The target was a glycosyltransferase family 1 protein from Cyanophyceae.

Target sequence: MPYFLQPFPGDKERSIDLHSRISVSGSGWYRVMRQDAFDKLSSLEQHFKIACRGFVPKKQYLQELFSSKLCFSPFGYGEVCWRDFEAMMTGSLLLKPDMSHLDCYPNVFQPYQTYIPLSWDLSDLDEKVDYYLRHPDERETITRQAFQSMANYFQEQSFPQDSQPFLHRLKLV

Starting minibinder sequence: GPLEKMMSMSKEELEEASKKVAEKLEDVDTDDMEESAEIMLNALGEMVEDEDEVSKYFDFDVLIYIYIYFLQYEIYQILN

Backbone model:
């Protein structure tokens, strides 16, 4: 039997304000961008309960996301990150630099409906973190829509013909 | 081919494969989707004993779907 999407997890009993365990490794523009993002997280850590330091095993990582109100996901080498889907699937509100003018795959990124767009210089990160921590009803409306968008994507995906037998064997279609 | 080998796997073998892929991705920076996808392709290739041929059958959007499916498996294990 295929594994089914669990029920929408809701916003109750989330003890972590912001989750953003990001890598600052690499070089050049990537490292500079990631270091800037991490420096902003370090500043916020003085005022909020933030999970942002170090590495944790994947099971703990997902348990933390289930306990997190917000998830900050800066760009990686491309705009889309696995973290984006992890946030949406765990009910954590995704805060991410604005993607609204890009053709994104998968098509689950809709500003203020499934994620909160940030300016690319992250100058509004503090303000938006504070706002969405203080507005739980608005937060849950968005996380519920994000979760539903993931469910729709998962159920409606069409794939190349030569991958269909593999997906069927894994019970993904 | 590798798809034929995977299609012959039992449900228990497929669940073990899902766990192996998740374990190989455990230490990987999830912000580097191309690196993660390569590790996932290599793990799938090991499972079917043909790492180089697996990439012929999957593009990046198929790998994203497979990642999300295995993420659901990991979430299921946490919640149950």
């Amino acid at each position: 039997m295929p594994y089914f999407l669990q029920p929408f997890p809701g916003d109750k009993e989330r003890s972590i304000d912001l989750h953003s365990r990001i890598s600052v490794s690499g070089s050049g523009w990537y490292r500079v961008m990631r270091q800037d993002a991490f420096d902003k997280l370090s500043s916020l850590e003085q005022h909020f309960k933030i999970a942002c330091r170090g590495f944790v095993p994947k099971k703990q990582y997902l348990q933390e996301l289930f306990s997190s109100k917000l998830c900050f996901s800066p760009f990686g080498y491309g705009e889309v990150c696995w973290r984006d889907f992890e946030a949406m699937m765990t009910g954590s509100l995704l805060l991410k630099p604005d993607m609204s003018h890009l053709d994104c795959y998968p098509n689950v990124f809709q500003p203020y409906q499934t994620y909160i767009p940030l300016s690319w210089d992250l100058s509004d990160l503090d303000e938006k973190v504070d706002y969405y921590l203080r507005h739980p009803d608005e937060r849950e409306t968005i996380t519920r829509q994000a979760f539903q968008s993931m469910a729709n994507y998962f159920q409606e995906q069409s794939f190349p013909q030569d991958s269909q037998p593999f997906l069927h064997r894994l019970k993904l279609v | 081919g590798p798809l034929e080998k995977m299609m012959s796997m039992s449900k228990e073998e497929l669940e073990e494969a899902s766990k192996k892929v998740a374990e190989k991705l455990e230490d990987v920076d999830t912000d580097d989707m191309e690196e993660s996808a390569e590790i996932m392709l290599n793990a799938l290739g090991e499972m079917v004993e043909d790492e180089d041929e697996v990439s012929k059958y999957f593009d990046f959007d198929v790998l994203i779907y497979i990642y999300i499916y295995f993420l659901q498996y990991e979430i299921y294990q946490i919640l149950n």

All structures were modeled, and every effect on binding is a prediction drawn from them, not a measurement.

## Variant 1: Y57->G/Y69->R

Binder Y57 had packed against target D162, and binder Y69 against target F154 and L172. For this variant, the predicted strength of binding persisted, so the starting design remained the incumbent. The pose shifted, G57 made no steady contact, and R69 kept only F154. New contacts, including a hydrogen bond from binder Q72 to the target F4 backbone, may have offset the losses.

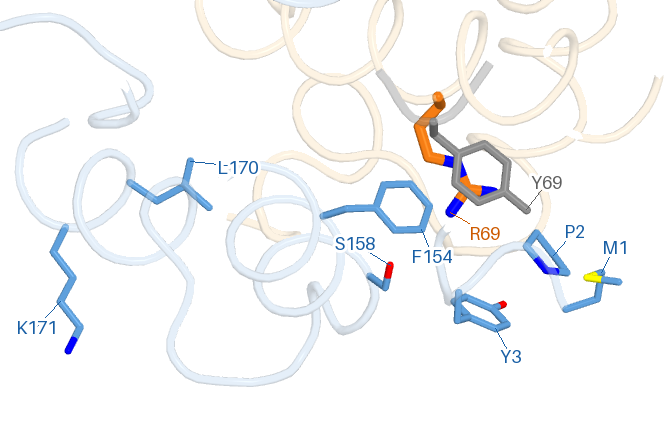
Y69->R near target Y3 and F154, with the old side chain gray, the new one orange and target residues blue. In every panel, a dashed line is a polar contact in that particular model; a bond that most other predictions lack is treated as absent in the text.

## Variant 2: I64->F/Q72->Y

Binder I64 had rested on target W82, F85 and P106, and binder Q72 on target L5, M89 and F154. Modeled binding was essentially unaffected, and the incumbent stayed. Both rings kept those partners. F64 added target Y153, while Y72 added target F4 and hydrogen bonds to the M150 and A151 backbone. Neighboring binder residues lost contacts, suggesting that the extra bulk merely redistributed the packing.

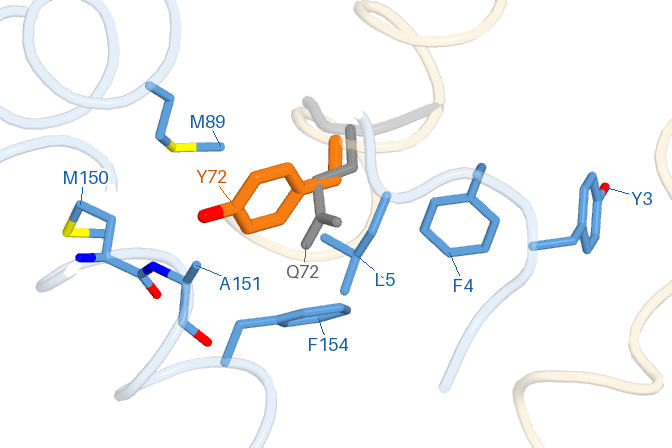
Q72->Y among target F4, L5, M89, M150, A151 and F154.

## Variant 3: M7->V/D31->W

Binder M7 had no steady target contact, whereas binder D31 formed salt bridges with target R34 and R83. Once these mutations were made, the predicted interaction was undermined, and they were dropped. V7 gained a backbone hydrogen bond to target R169, but W31 only grazed target C81. Leaving the arginines without an acidic partner was the likely cost.

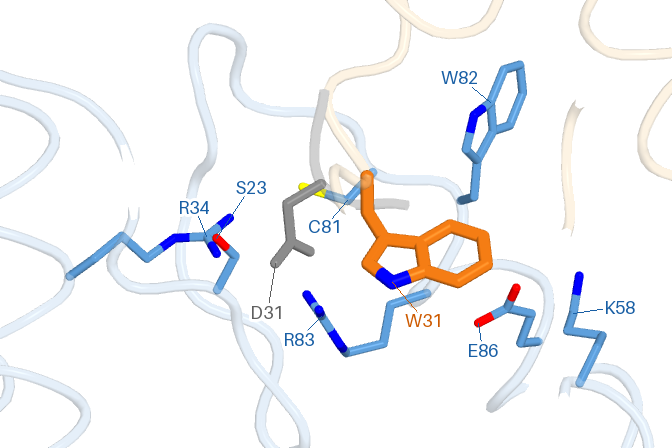
D31->W beside target R34, C81 and R83.

## Variant 4: M7->F/L63->I

Binder M7 lacked a steady partner, and binder L63 only brushed target W82. The pair produced tighter predicted binding and became the incumbent. Neither new side chain gained a contact, although binder Y76 picked up target F4 and binder Y73 lost target Y3. These small changes did not explain the gain.

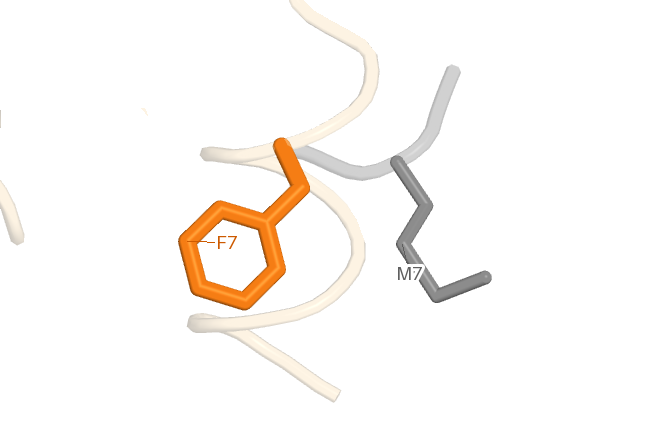
M7->F, with the old binder overlaid on the new pose and no target residue close enough to draw.

## Variant 5: D59->I/Y73->F

Binder D59 had no stable target contact, and binder Y73 now lay against target F4. Computationally, this variant bound less favorably than the incumbent and was discarded. I59 scarcely reached target L167, and F73 lost F4. The pose also moved, breaking the salt bridge from binder E74 to target K58, which may have contributed.

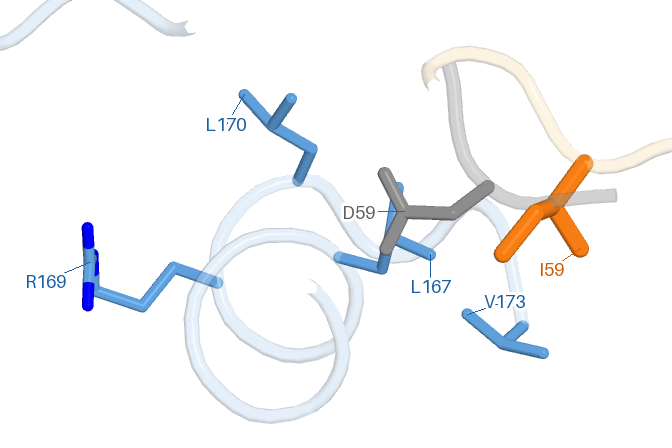
D59->I near target L167, R169 and L170.

## Variant 6: M33->L/E74->K

Binder M33 had packed on target V80, C81 and W82, and binder E74 had paired with target K58. In the presence of these mutations, predicted binding appeared greatly diminished, and neither was kept. L33 lost C81, while K74 lay against target L62. Replacing a salt bridge with like charges was probably the larger penalty, though it was not tested alone.

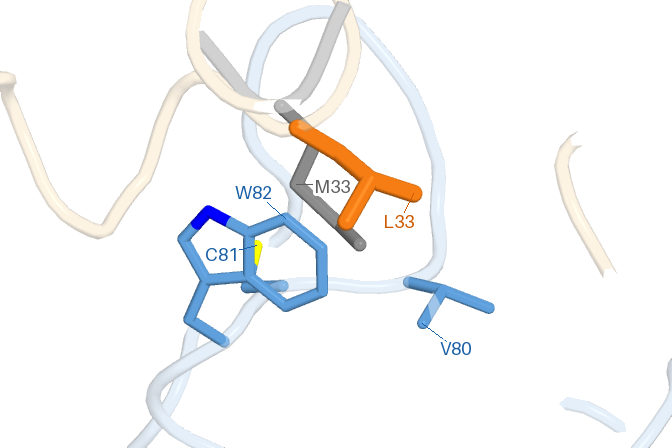
M33->L against target V80, C81 and W82.

## Variant 7: D31->S/K56->A

Binder D31 had bridged target R34 and R83, while binder K56 had no steady partner. The predicted strength of binding shrank sharply, leaving the incumbent in place. S31 hydrogen-bonded to R34, and A56 remained unengaged. A neutral hydroxyl was apparently a poor substitute for a carboxylate between arginines.

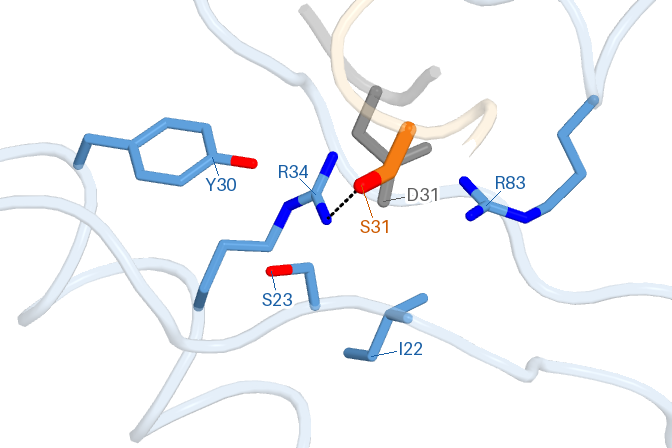
D31->S beside target S23, R34 and R83.

## Variant 8: D29->N/L71->W

Binder D29 had hydrogen-bonded to target S23, and binder L71 had nestled against target L62, E86 and M89. Modeled binding was greatly diminished, and the variant was set aside. N29 lost the hydrogen bond. W71 kept L62 but traded E86 and M89 for target K58, suggesting that the indole was too large for the leucine's site.

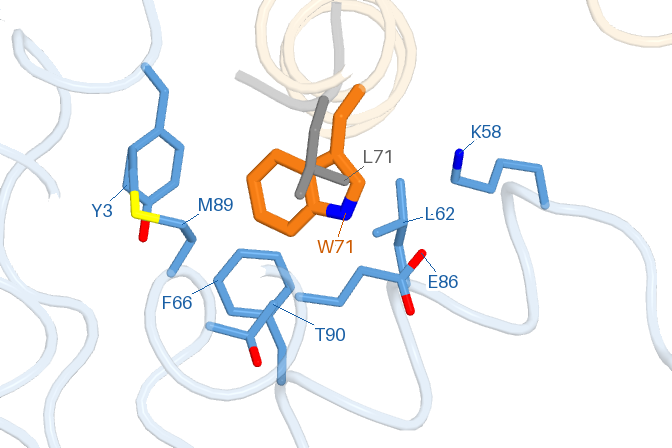
L71->W among target K58, L62, E86 and M89.

## Variant 9: V62->F/Y76->F

Binder V62 had touched target F159, and binder Y76 target Y3 and F4. With both replaced, the computed interaction was weakened, so the incumbent stood. F62 additionally reached target F166, but F76 lost Y3 and binder Q72 lost F4. Looser packing on the target's N-terminal segment may have outweighed the added aromatic contact.

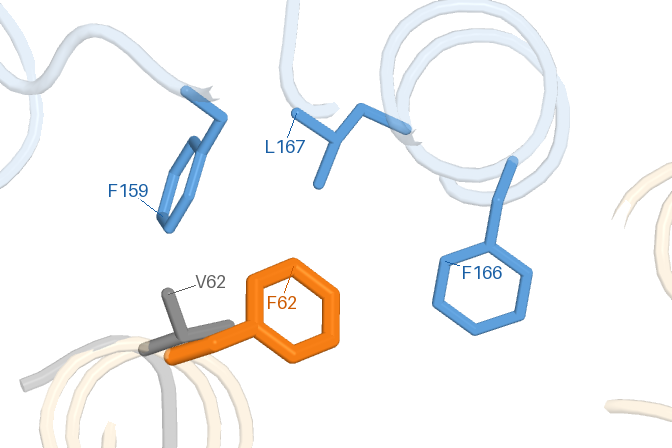
V62->F near target F159, F166 and L167.

## Variant 10: M33->Y/Y69->L

Binder M33 had covered target V80, C81 and W82, and binder Y69 by now packed on target F4. These mutations produced weaker predicted binding and were not retained. Y33 touched only W82, and L69 exchanged F4 for target F154. A rigid ring may have fitted poorly at position 33, or leucine may have been too small to span both phenylalanines.

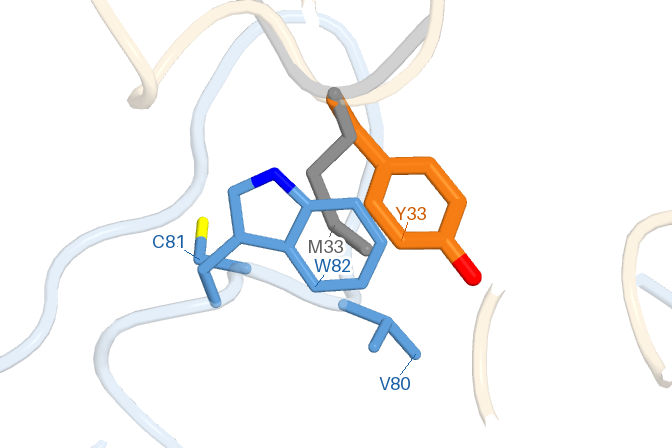
M33->Y beside target V80, C81 and W82.

## Variant 11: K11->H/Y67->M

Binder K11 had leaned on target Y3, while binder Y67 packed on target W82 and hydrogen-bonded to target K58 and E86. Computationally, the variant bound unfavorably compared with the incumbent and was dropped. H11 lost its contact, and M67 kept only W82 in a shifted pose. Methionine has no hydroxyl to engage the charged pair, a plausible source of the loss.

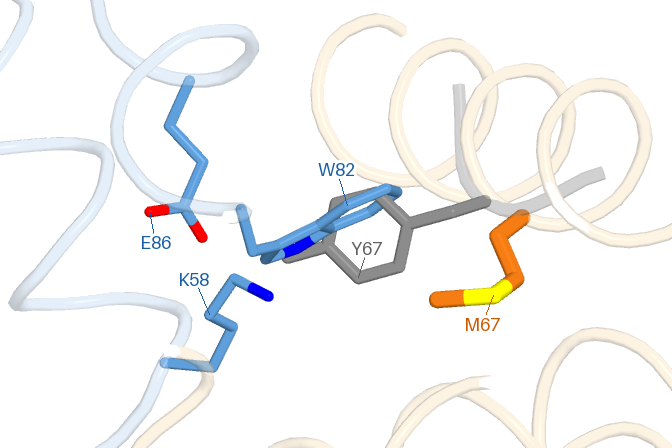
Y67->M with target K58, W82 and E86.

## Variant 12: D27->N/Y69->F

Binder D27 had no steady target contact, and binder Y69 rested on target F4. Predicted binding appeared enhanced, making this the new incumbent. N27 stayed unengaged, whereas F69 packed on both F4 and target F154. A fully nonpolar ring probably suited this aromatic patch, although removing the charge at position 27 may also have helped.

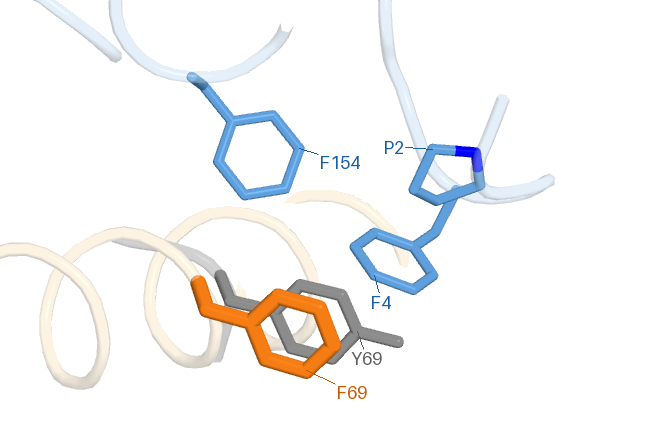
Y69->F with target P2, F4 and F154.

## Variant 13: D31->E/N80->Y

Besides its salt bridges, binder D31 now hydrogen-bonded to the target S23 backbone, and binder N80 brushed target Q6. The predicted strength of binding fell steeply, and the incumbent was kept. E31 retained both arginines but lost S23, and Y80 only skimmed target P7. The pose shifted, and packing on target Y3 and F4 loosened. Charge alone seemed insufficient at position 31, though Y80 could share responsibility.

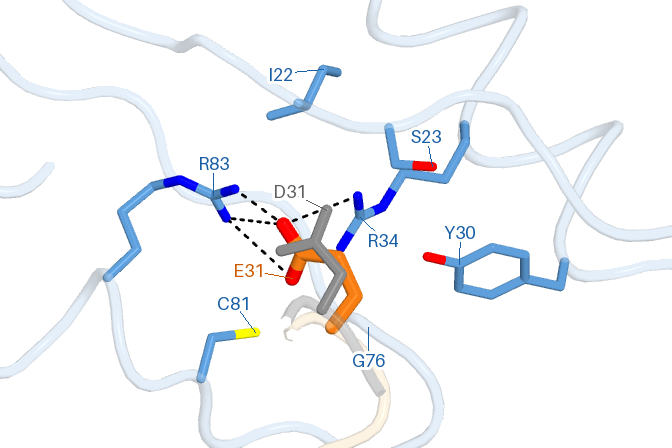
D31->E near target S23, R34 and R83.

## Variant 14: N27->E/E74->Q

Binder N27 had no steady partner, and binder E74 formed a salt bridge with target K58. Modeled binding was diminished, and both mutations were dropped. E27 found no partner, and Q74 made only glancing contact with K58 and target L62. Together with the lysine variant, this suggested that position 74 benefits from a negative charge.

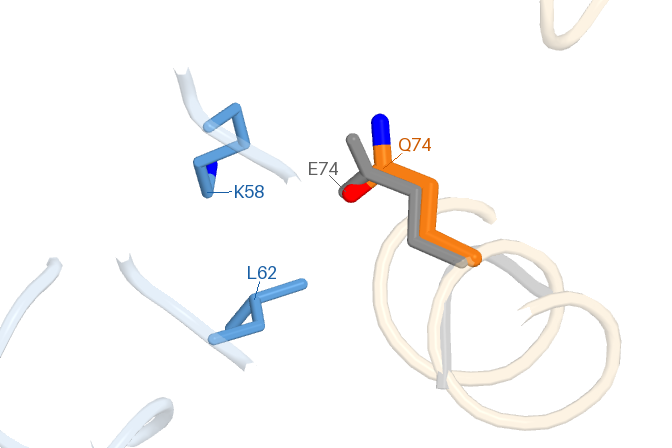
E74->Q beside target K58 and L62.

## Variant 15: D61->N/I63->H

Binder D61 had packed on target Y105, and binder I63 by now on target W82. Once both were changed, the predicted interaction was undermined, so the incumbent remained. N61 kept Y105, but H63 hardly reached W82. The more polar histidine probably covered the indole less well than isoleucine had.

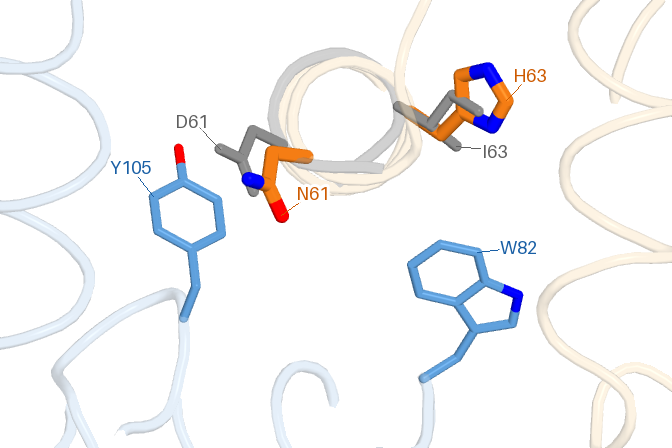
D61->N/I63->H with target W82 and Y105.

## Variant 16: M33->Q/A43->G

Binder M33 had lain across target V80, C81 and W82, and binder A43 had no steady target contact. The pair produced much tighter predicted binding and became the incumbent. Q33 still packed on W82 and hydrogen-bonded to its backbone, which M33, L33 and Y33 had not done. G43 made no contact. The pose shifted, bringing binder M6 and L14 onto target M1. The amide may have anchored this arrangement, but its effect was not separated from the glycine's.

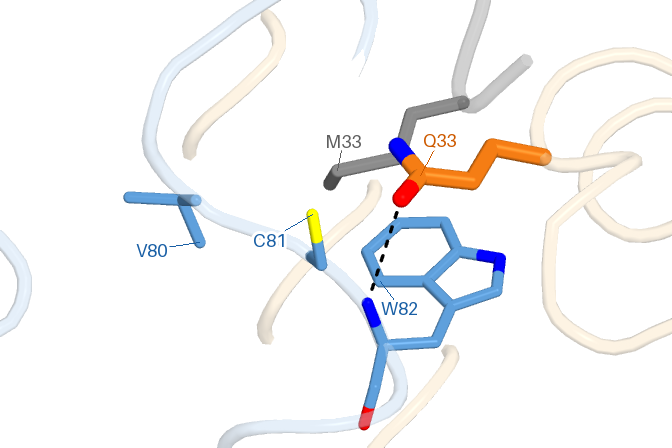
M33->Q with target V80, C81 and W82.

## What the predictions favor

Variant 16 was the best overall, with a confidently modeled interface and far better predicted binding than the start. It carried M7->F/D27->N/M33->Q/A43->G/L63->I/Y69->F.

Final sequence: GPLEKMFSMSKEELEEASKKVAEKLENVDTDDQEESAEIMLNGLGEMVEDEDEVSKYFDFDVIIYIYIFFLQYEIYQILN

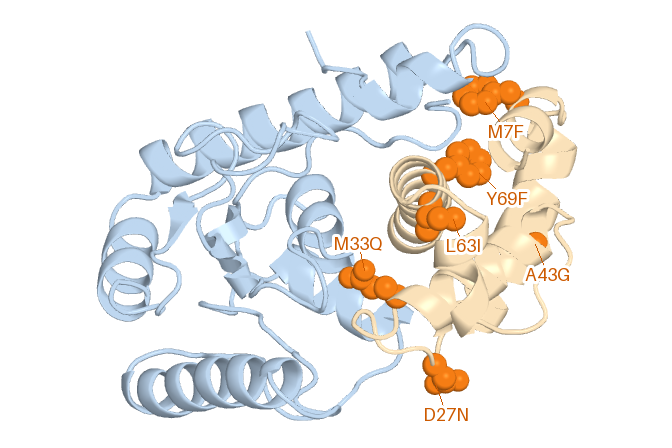
The final complex, with the target pale blue, the binder pale orange and side chains that differ from the start as orange spheres.

Because mutations came in pairs, individual preferences remain inferences. The predictions favored a largely hydrophobic binder helix, with I63 and I64 on target W82, I68 on target F85 and M150, and L71 and I75 on target M89. They also favored aromatics at binder positions 69, 73 and 76 against target F4, with phenylalanine at 69 and tyrosine at the other two.

Around this core, they favored specific polar partners: binder D31 for target R34 and R83, binder E74 for target K58, the hydroxyl of binder Y67 for target K58 and E86, and binder Q33 for the target W82 backbone. They disfavored neutralizing either acid, reversing the charge at 74, lengthening D31 or placing tryptophan at 71. Larger rings at 62, 64 and 72 added contacts without improving predicted binding in the variants that carried them.